Fitting a nanobody to a helical site on a Chloroflexota RNA-binding protein

A small nonpolar surface surrounded by mixed charges poses two problems at once. A binder must cover the exposed hydrocarbon, and it must offer partners to the acidic and basic groups that it shields from water. The target here, an RNA-binding protein from unclassified Chloroflexota (possibly one domain of it), presents such a site. All structures and binding effects below are model predictions, and experiments might show otherwise.

Target sequence: MRPLAEVLRGTLEALGITRDVARAGAVQAWPSVARACIGAEDAARTRALRVDGDTLIVAVPSPVLAQELRLRSEDLRAELFRLAPESSVRAVRFVPR

Starting nanobody: DVQLQASGGGSVQAGGSLRLSCVASQNISSFKLMGWYRQVPGSQRERVALISKLGTDYAGSVEGRFTISRDNAKNSIYLQMNNLKPEDSAVYYCRAWRRTSYWGQGTQVTVSS

Co-folded model of the target and the binder:
Amino acid sequence: MRPLAEVLRGTLEALGITRDVARAGAVQAWPSVARACIGAEDAARTRALRVDGDTLIVAVPSPVLAQELRLRSEDLRAELFRLAPESSVRAVRFVPR
Amino acid sequence: DVQLQASGGGSVQAGGSLRLSCVASQNISSFKLMGWYRQVPGSQRERVALISKLGTDYAGSVEGRFTISRDNAKNSIYLQMNNLKPEDSAVYYCRAWRRTSYWGQGTQVTVSS
Repeated sequence: MRPLAEVLRGTLEALGITRDVARAGAVQAWPSVARACIGAEDAARTRALRVDGDTLIVAVPSPVLAQELRLRSEDLRAELFRLAPESSVRAVRFVPR
Repeated sequence: DVQLQASGGGSVQAGGSLRLSCVASQNISSFKLMGWYRQVPGSQRERVALISKLGTDYAGSVEGRFTISRDNAKNSIYLQMNNLKPEDSAVYYCRAWRRTSYWGQGTQVTVSS
């Protein structure tokens, strides 16, 4: 019979792995999200870096393109939810590099 | 509420130039971002050029040939199109953003070889 603390720790560890997999899924979905929203050429000028908290961090070197992406944040979030529904990502933030 | 009037389209031979204009019914300093898009029948509208106070951005297919500019006194943006190619033939639309975006009516550009 295992101690309750050991069983609980194993469950919490598995939940952490599931969250990490879901967050990686958001990063991997970003190119498809971007292509759907801004087209292939402009999407190739962006790069998802990581999930930080509930926010997907995306590098966009062009300040003006980043402005458009910020103005379209609802569209981007909707498409991200469609392609990575298990991620807990609630926001996208754009950084220069 | 916001009206955008695009003009300056027409027919030109390859290698020629055209200048598009887009006049807004309101002060364009109130928009966060403005730009030009184009559409060939059966395709999605594609971005051509963007302008804001942070600068400009161009689609790779037009960089070096097209120049976007704005004139706040005339409530207008422009697209100078040089060295035109048949692939540039499309309906061109201007777009402006505040919280939402507004589209102008299109102006046809036709480039013959």

Numbering runs sequentially along each chain and follows no antibody scheme. In the starting model, binder K32, L33 and W97 gather around target L71, while binder L50 and D57 rest on target V64. Binder R47 and D57 form salt bridges with target D42 and R45, respectively. Each variant is made from, and compared with, the working design, meaning the best so far.

The replacement A59Y, in CDR2, gives much lower predicted affinity. The alanine only grazes target E41, and with tyrosine the nanobody has no reliable placement on the target. A rigid aromatic ring may fit poorly beside this acidic residue.

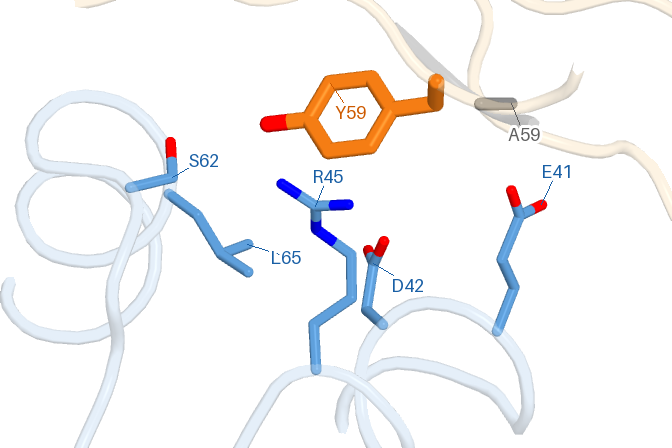
A59Y near target E41, D42 and R45, with the old side chain in gray, the new one in orange and target residues in blue. Each close-up shows one of several predicted models, with close polar atoms joined by dashes; the text counts only contacts that most of the models share.

With Y58F, predicted affinity is essentially unchanged. Either ring at this CDR2 position just brushes target R45, so the hydroxyl appears to contribute little. The working design keeps its tyrosine.

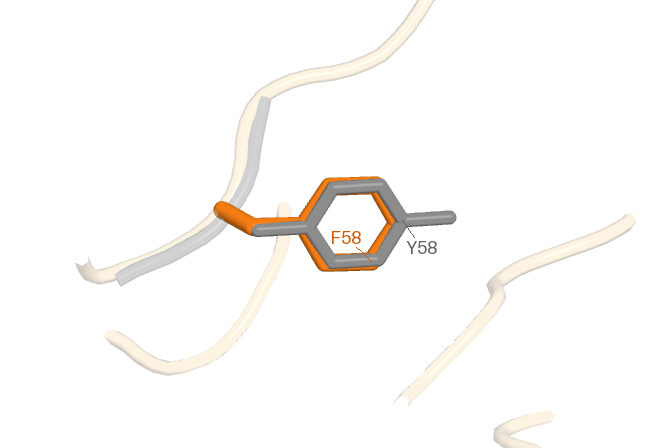
Y58F, with no target residue near enough to be drawn.

Predicted affinity is lower for L54Y+T56V+W97F. In CDR2, Y54 keeps the leucine's contact with target Q67 but loses P63, while V56, like the threonine, hardly reaches target V64. In CDR3, F97 still lies against target L71. Target E68 gains a salt bridge to binder R95 and loses its hydrogen bond to framework Y37. Poorer coverage of the proline may matter, but no single replacement can be blamed.

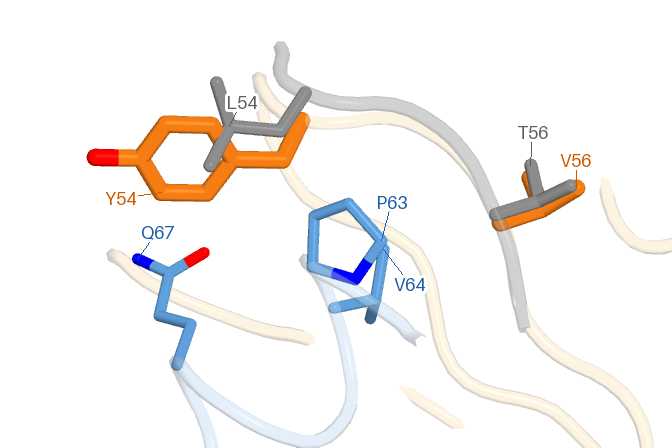
L54Y and T56V beside target P63, V64 and Q67.

The CDR2 variant L50Y+D57W+A59H also has lower predicted affinity. Originally, L50 touches target V64 and E68, and D57 bonds to target R45 and S62. The nanobody now binds in a different orientation, with Y50 on target I17 and V21, W57 on target D20, V21 and A24, and H59 without a stable partner. Exchanging a polar anchor for more aromatic surface plausibly favors this other patch.

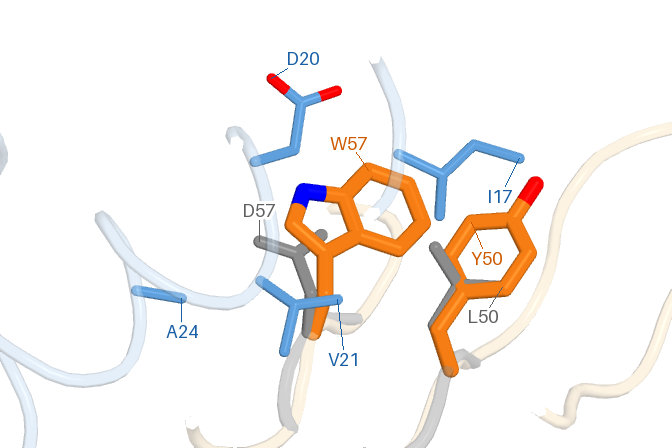
D57W and L50Y near target I17, D20, V21 and A24, with the old binder overlaid on the new pose.

L50W gives higher predicted affinity. Tryptophan retains the leucine's contacts with target V64 and E68 and extends to L65. The hydrogen bond from binder Y37 to target E68 disappears, but the broad indole ring probably covers enough nonpolar surface to repay that loss. W50 enters the working design.

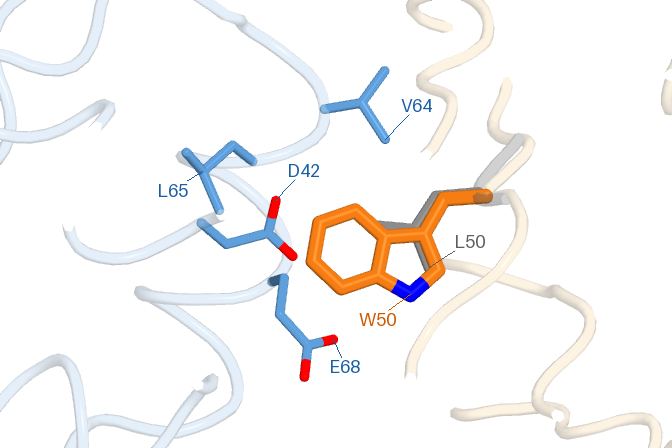
L50W among target D42, V64, L65 and E68.

For L33H+G55Y+D57V, predicted affinity is far lower, and no dependable complex emerges. In the working design, L33 of CDR1 lies against target E68 and L71, and G55 of CDR2 sits at the edge of target V64. The variant makes the first more polar and the second bulky, while removing the charge that pairs with target R45. Any of these could be responsible.

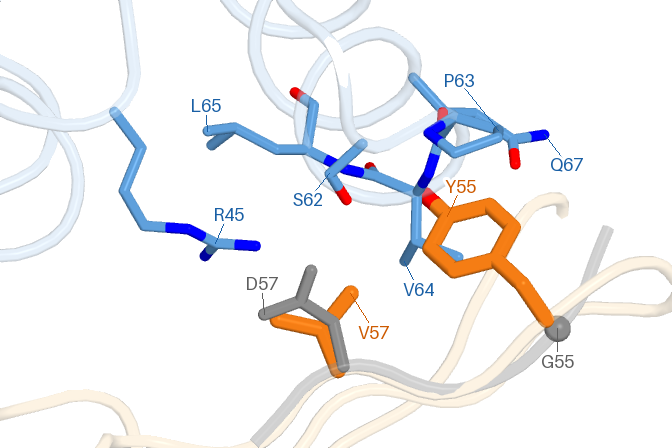
D57V and G55Y overlaid on the earlier pose, near target R45, S62 and V64.

L54I lowers predicted affinity sharply. Leucine contacts target P63 and Q67, whereas its isomer leaves the binding position uncertain. Moving the branch toward the backbone may disturb the local fit, though the contacts do not explain so large an effect.

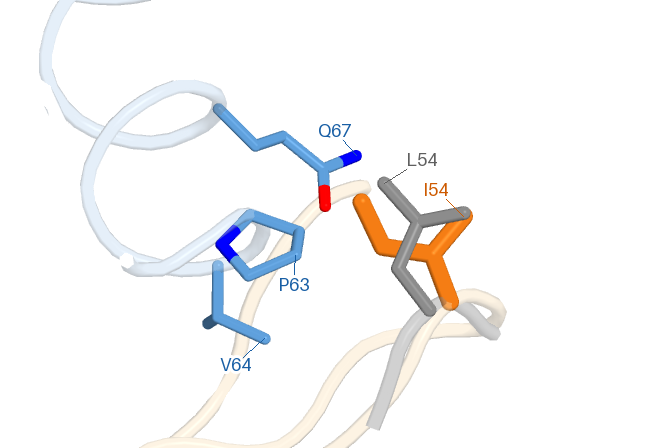
L54I next to target P63, V64 and Q67.

The combination G55N+D57L+R95L has much lower predicted affinity, with no settled binding mode. It removes two salt bridges of the working design, from binder D57 to target R45 and from R95 in CDR3 to target E68. Each of these binder residues also sits near a like charge, target D42 and R72 respectively, but any relief of repulsion appears insufficient. The loss of glycine may add to the cost.

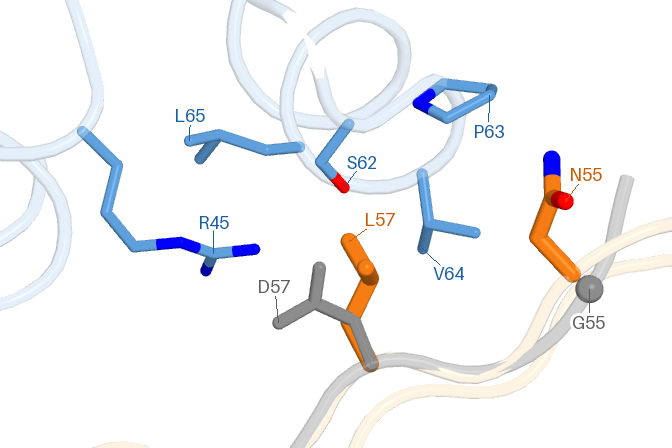
D57L and G55N on the earlier pose, with target R45, S62 and V64.

With S52M, predicted affinity is far lower. The CDR2 serine makes a hydrogen bond to target Q67, and the methionine variant cannot be placed with confidence. Losing the hydroxyl may be costly when the rest of this design stays unchanged.

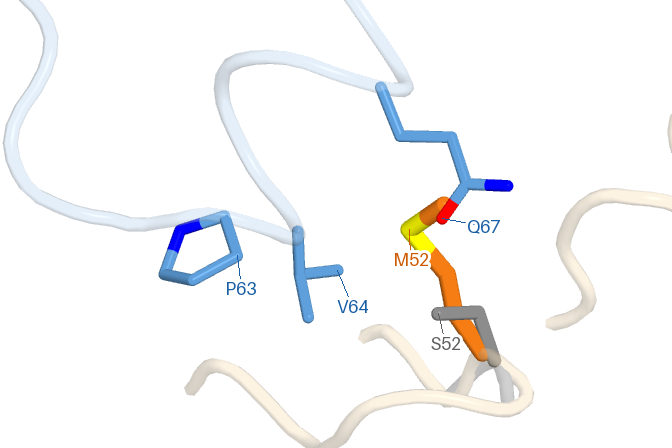
S52M superimposed on the earlier pose, beside target P63, V64 and Q67.

Much lower predicted affinity follows from L33Y+W50R+W97Y, which yields no convincing complex. Binder L33 and W97 normally share target L71, and W50 covers target V64 and L65. Both nonpolar contact areas thus receive more polar side chains at once. Arginine could in principle pair with nearby target E68, but it is probably a poor substitute for the indole surface.

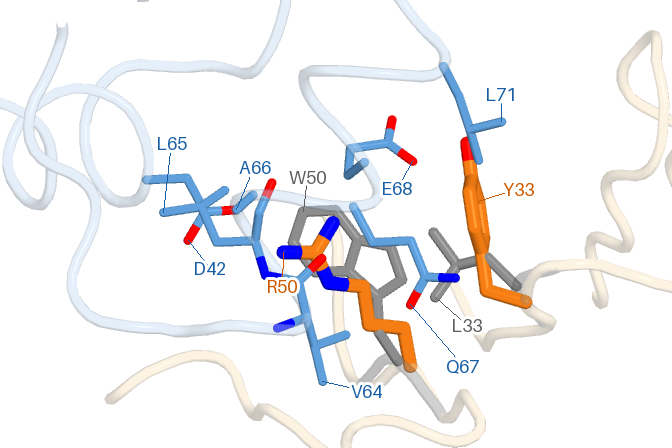
W50R and L33Y on the earlier pose, with target V64, L65, E68 and L71.

L54P makes predicted affinity much lower and leaves the interface undefined. Proline lacks the reach of the leucine that meets target P63 and Q67. It also restricts the backbone, which may reshape CDR2.

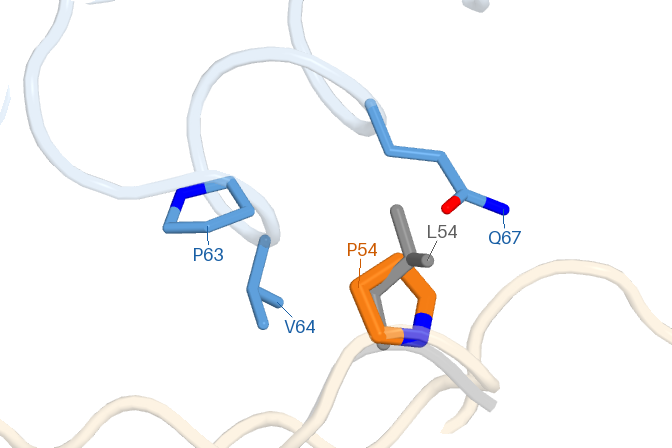
L54P near target P63, V64 and Q67.

Predicted affinity is again far lower with L33Q+L54Q+G55S, for which no reliable arrangement is found. The two leucines otherwise lie against target E68 and L71, and P63 and Q67, respectively. Glutamine is costlier to bury without hydrogen-bond partners, although its effect cannot be separated from that of the serine.

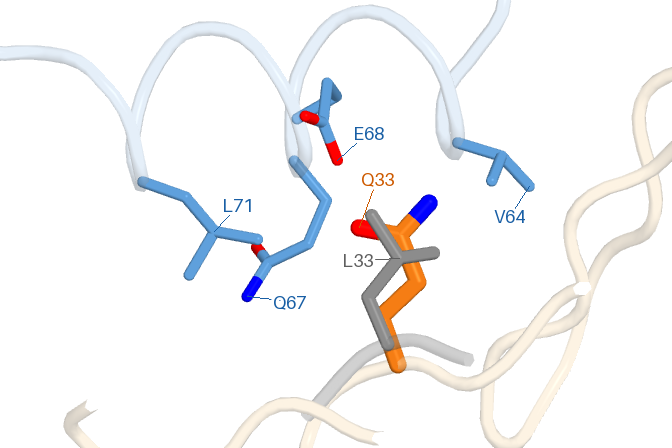
L33Q beside target Q67, E68 and L71.

S52T+G55I+D57E has much lower predicted affinity, and its position on the target is unresolved. Threonine keeps a hydroxyl like the one that bonds to target Q67, and glutamate keeps the charge that pairs with target R45. Retaining these groups is not enough here, perhaps because their geometry changes or because isoleucine crowds the loop near target V64.

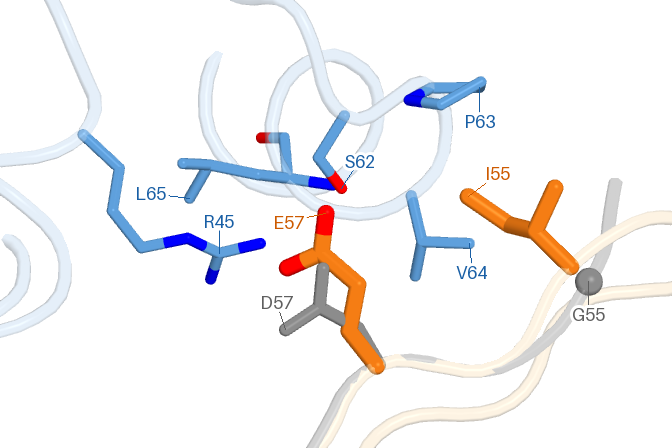
D57E and G55I overlaid on the earlier pose, near target R45, S62 and V64.

With A59R, predicted affinity is higher. Where alanine scarcely reaches target E41, arginine lies along it and forms a salt bridge. The contrast with tyrosine suggests that this position accepts a large side chain if it is flexible and complements the acid. The working design now carries L50W+A59R.

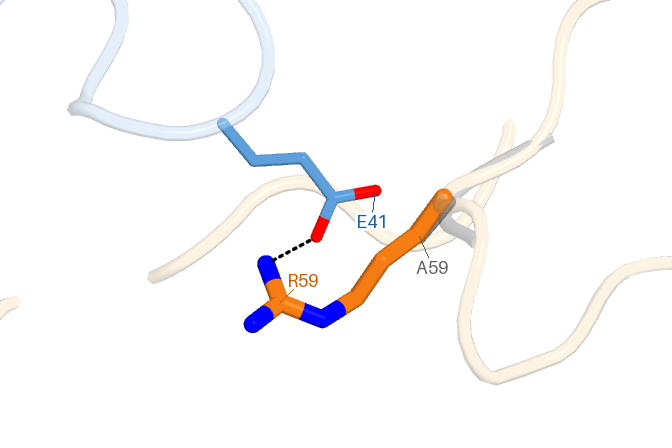
A59R next to target E41.

D57S gives far lower predicted affinity, without a trustworthy binding mode. The aspartate pairs with target R45, hydrogen bonds to S62 and rests against V64, while serine is shorter and uncharged. This single replacement isolates position 57 and suggests that the carboxylate is worth much more than any repulsion from target D42.

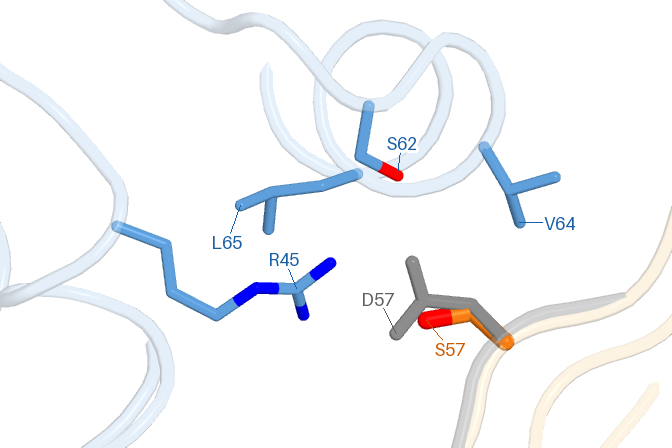
D57S on the earlier pose, among target R45, S62, V64 and L65.

For S52L+D57L+R59K, predicted affinity is much lower and the complex is poorly defined. Lysine preserves the positive charge facing target E41, but the leucines cannot reproduce the polar bonds to target Q67, R45 and S62. Given the previous variant, losing binder D57 could alone account for this.

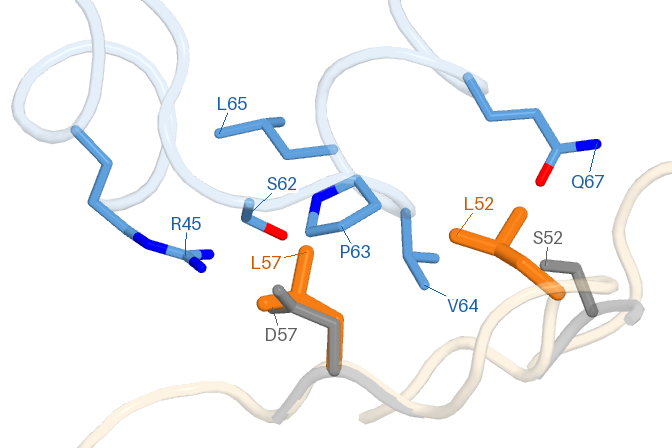
D57L and S52L superimposed on the earlier pose, with target R45, S62 and Q67.

G55W lowers predicted affinity greatly, leaving no clear placement. Glycine makes only glancing contact with target V64, so lost contact is an unlikely cause. The loop may need glycine's backbone freedom, or there may be no room for an indole.

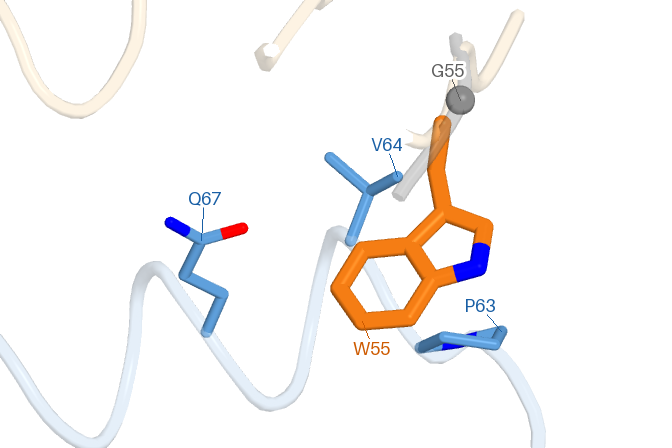
G55W beside target P63, V64 and Q67.

Predicted affinity is higher for S52M+L54V+S101E. M52 trades the serine's hydrogen bond for packing against target V64 and Q67, while V54 gives up the leucine's contacts with target P63 and Q67. In CDR3, position 101 previously had no consistent partner, and its glutamate now forms a salt bridge with target R72. Since S52M alone gives much lower predicted affinity in an earlier working design, its effect evidently depends on context. The smaller valine may make room for it, or the salt bridges from binder E101 and R59 may steady the complex. No variant separates these possibilities, and all three replacements are kept.

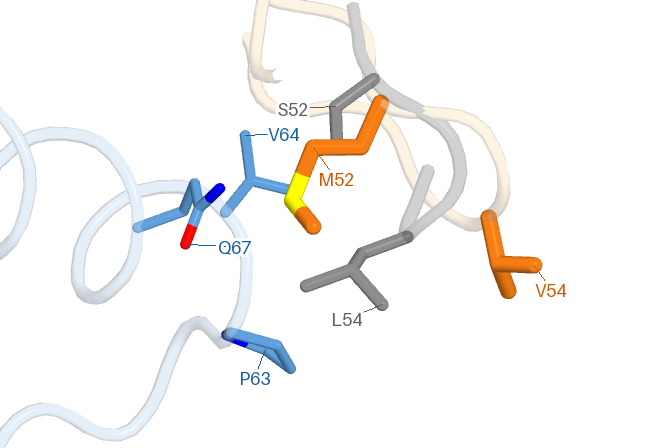
S52M and L54V near target P63, V64 and Q67.

The best design overall is L50W+S52M+L54V+A59R+S101E, with a confidently modelled interface and much higher predicted affinity than the starting nanobody.

Final sequence: DVQLQASGGGSVQAGGSLRLSCVASQNISSFKLMGWYRQVPGSQRERVAWIMKVGTDYRGSVEGRFTISRDNAKNSIYLQMNNLKPEDSAVYYCRAWRRTEYWGQGTQVTVSS

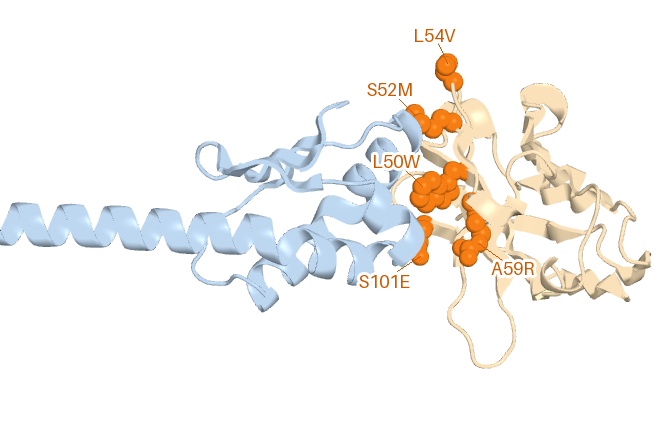
The whole final complex, with the target in pale blue, the binder in pale orange and side chains that differ from the start as orange spheres.

Against this target, the predictions favor a nonpolar center bordered by matched charges. At the center, they favor a broad aromatic side chain at binder position 50 over target V64 and L65, with binder L33 and W97 retained around target L71. Methionine at binder position 52 adds coverage of target V64, but is supported only in the company of binder V54, R59 and E101. At the border, the clearest preferences are for aspartate at position 57, facing target R45 and S62, and arginine at 59, facing target E41. Binder R47, R95 and E101 complete the pattern by pairing with target D42, E68 and R72, respectively.

The predictions disfavor removing binder D57, putting tyrosine at 59 or tryptophan at 55, and changing L54 alone to isoleucine or proline. Every variant that replaces binder G55 or makes L33 more polar also fares poorly, although most of that evidence comes from combined replacements.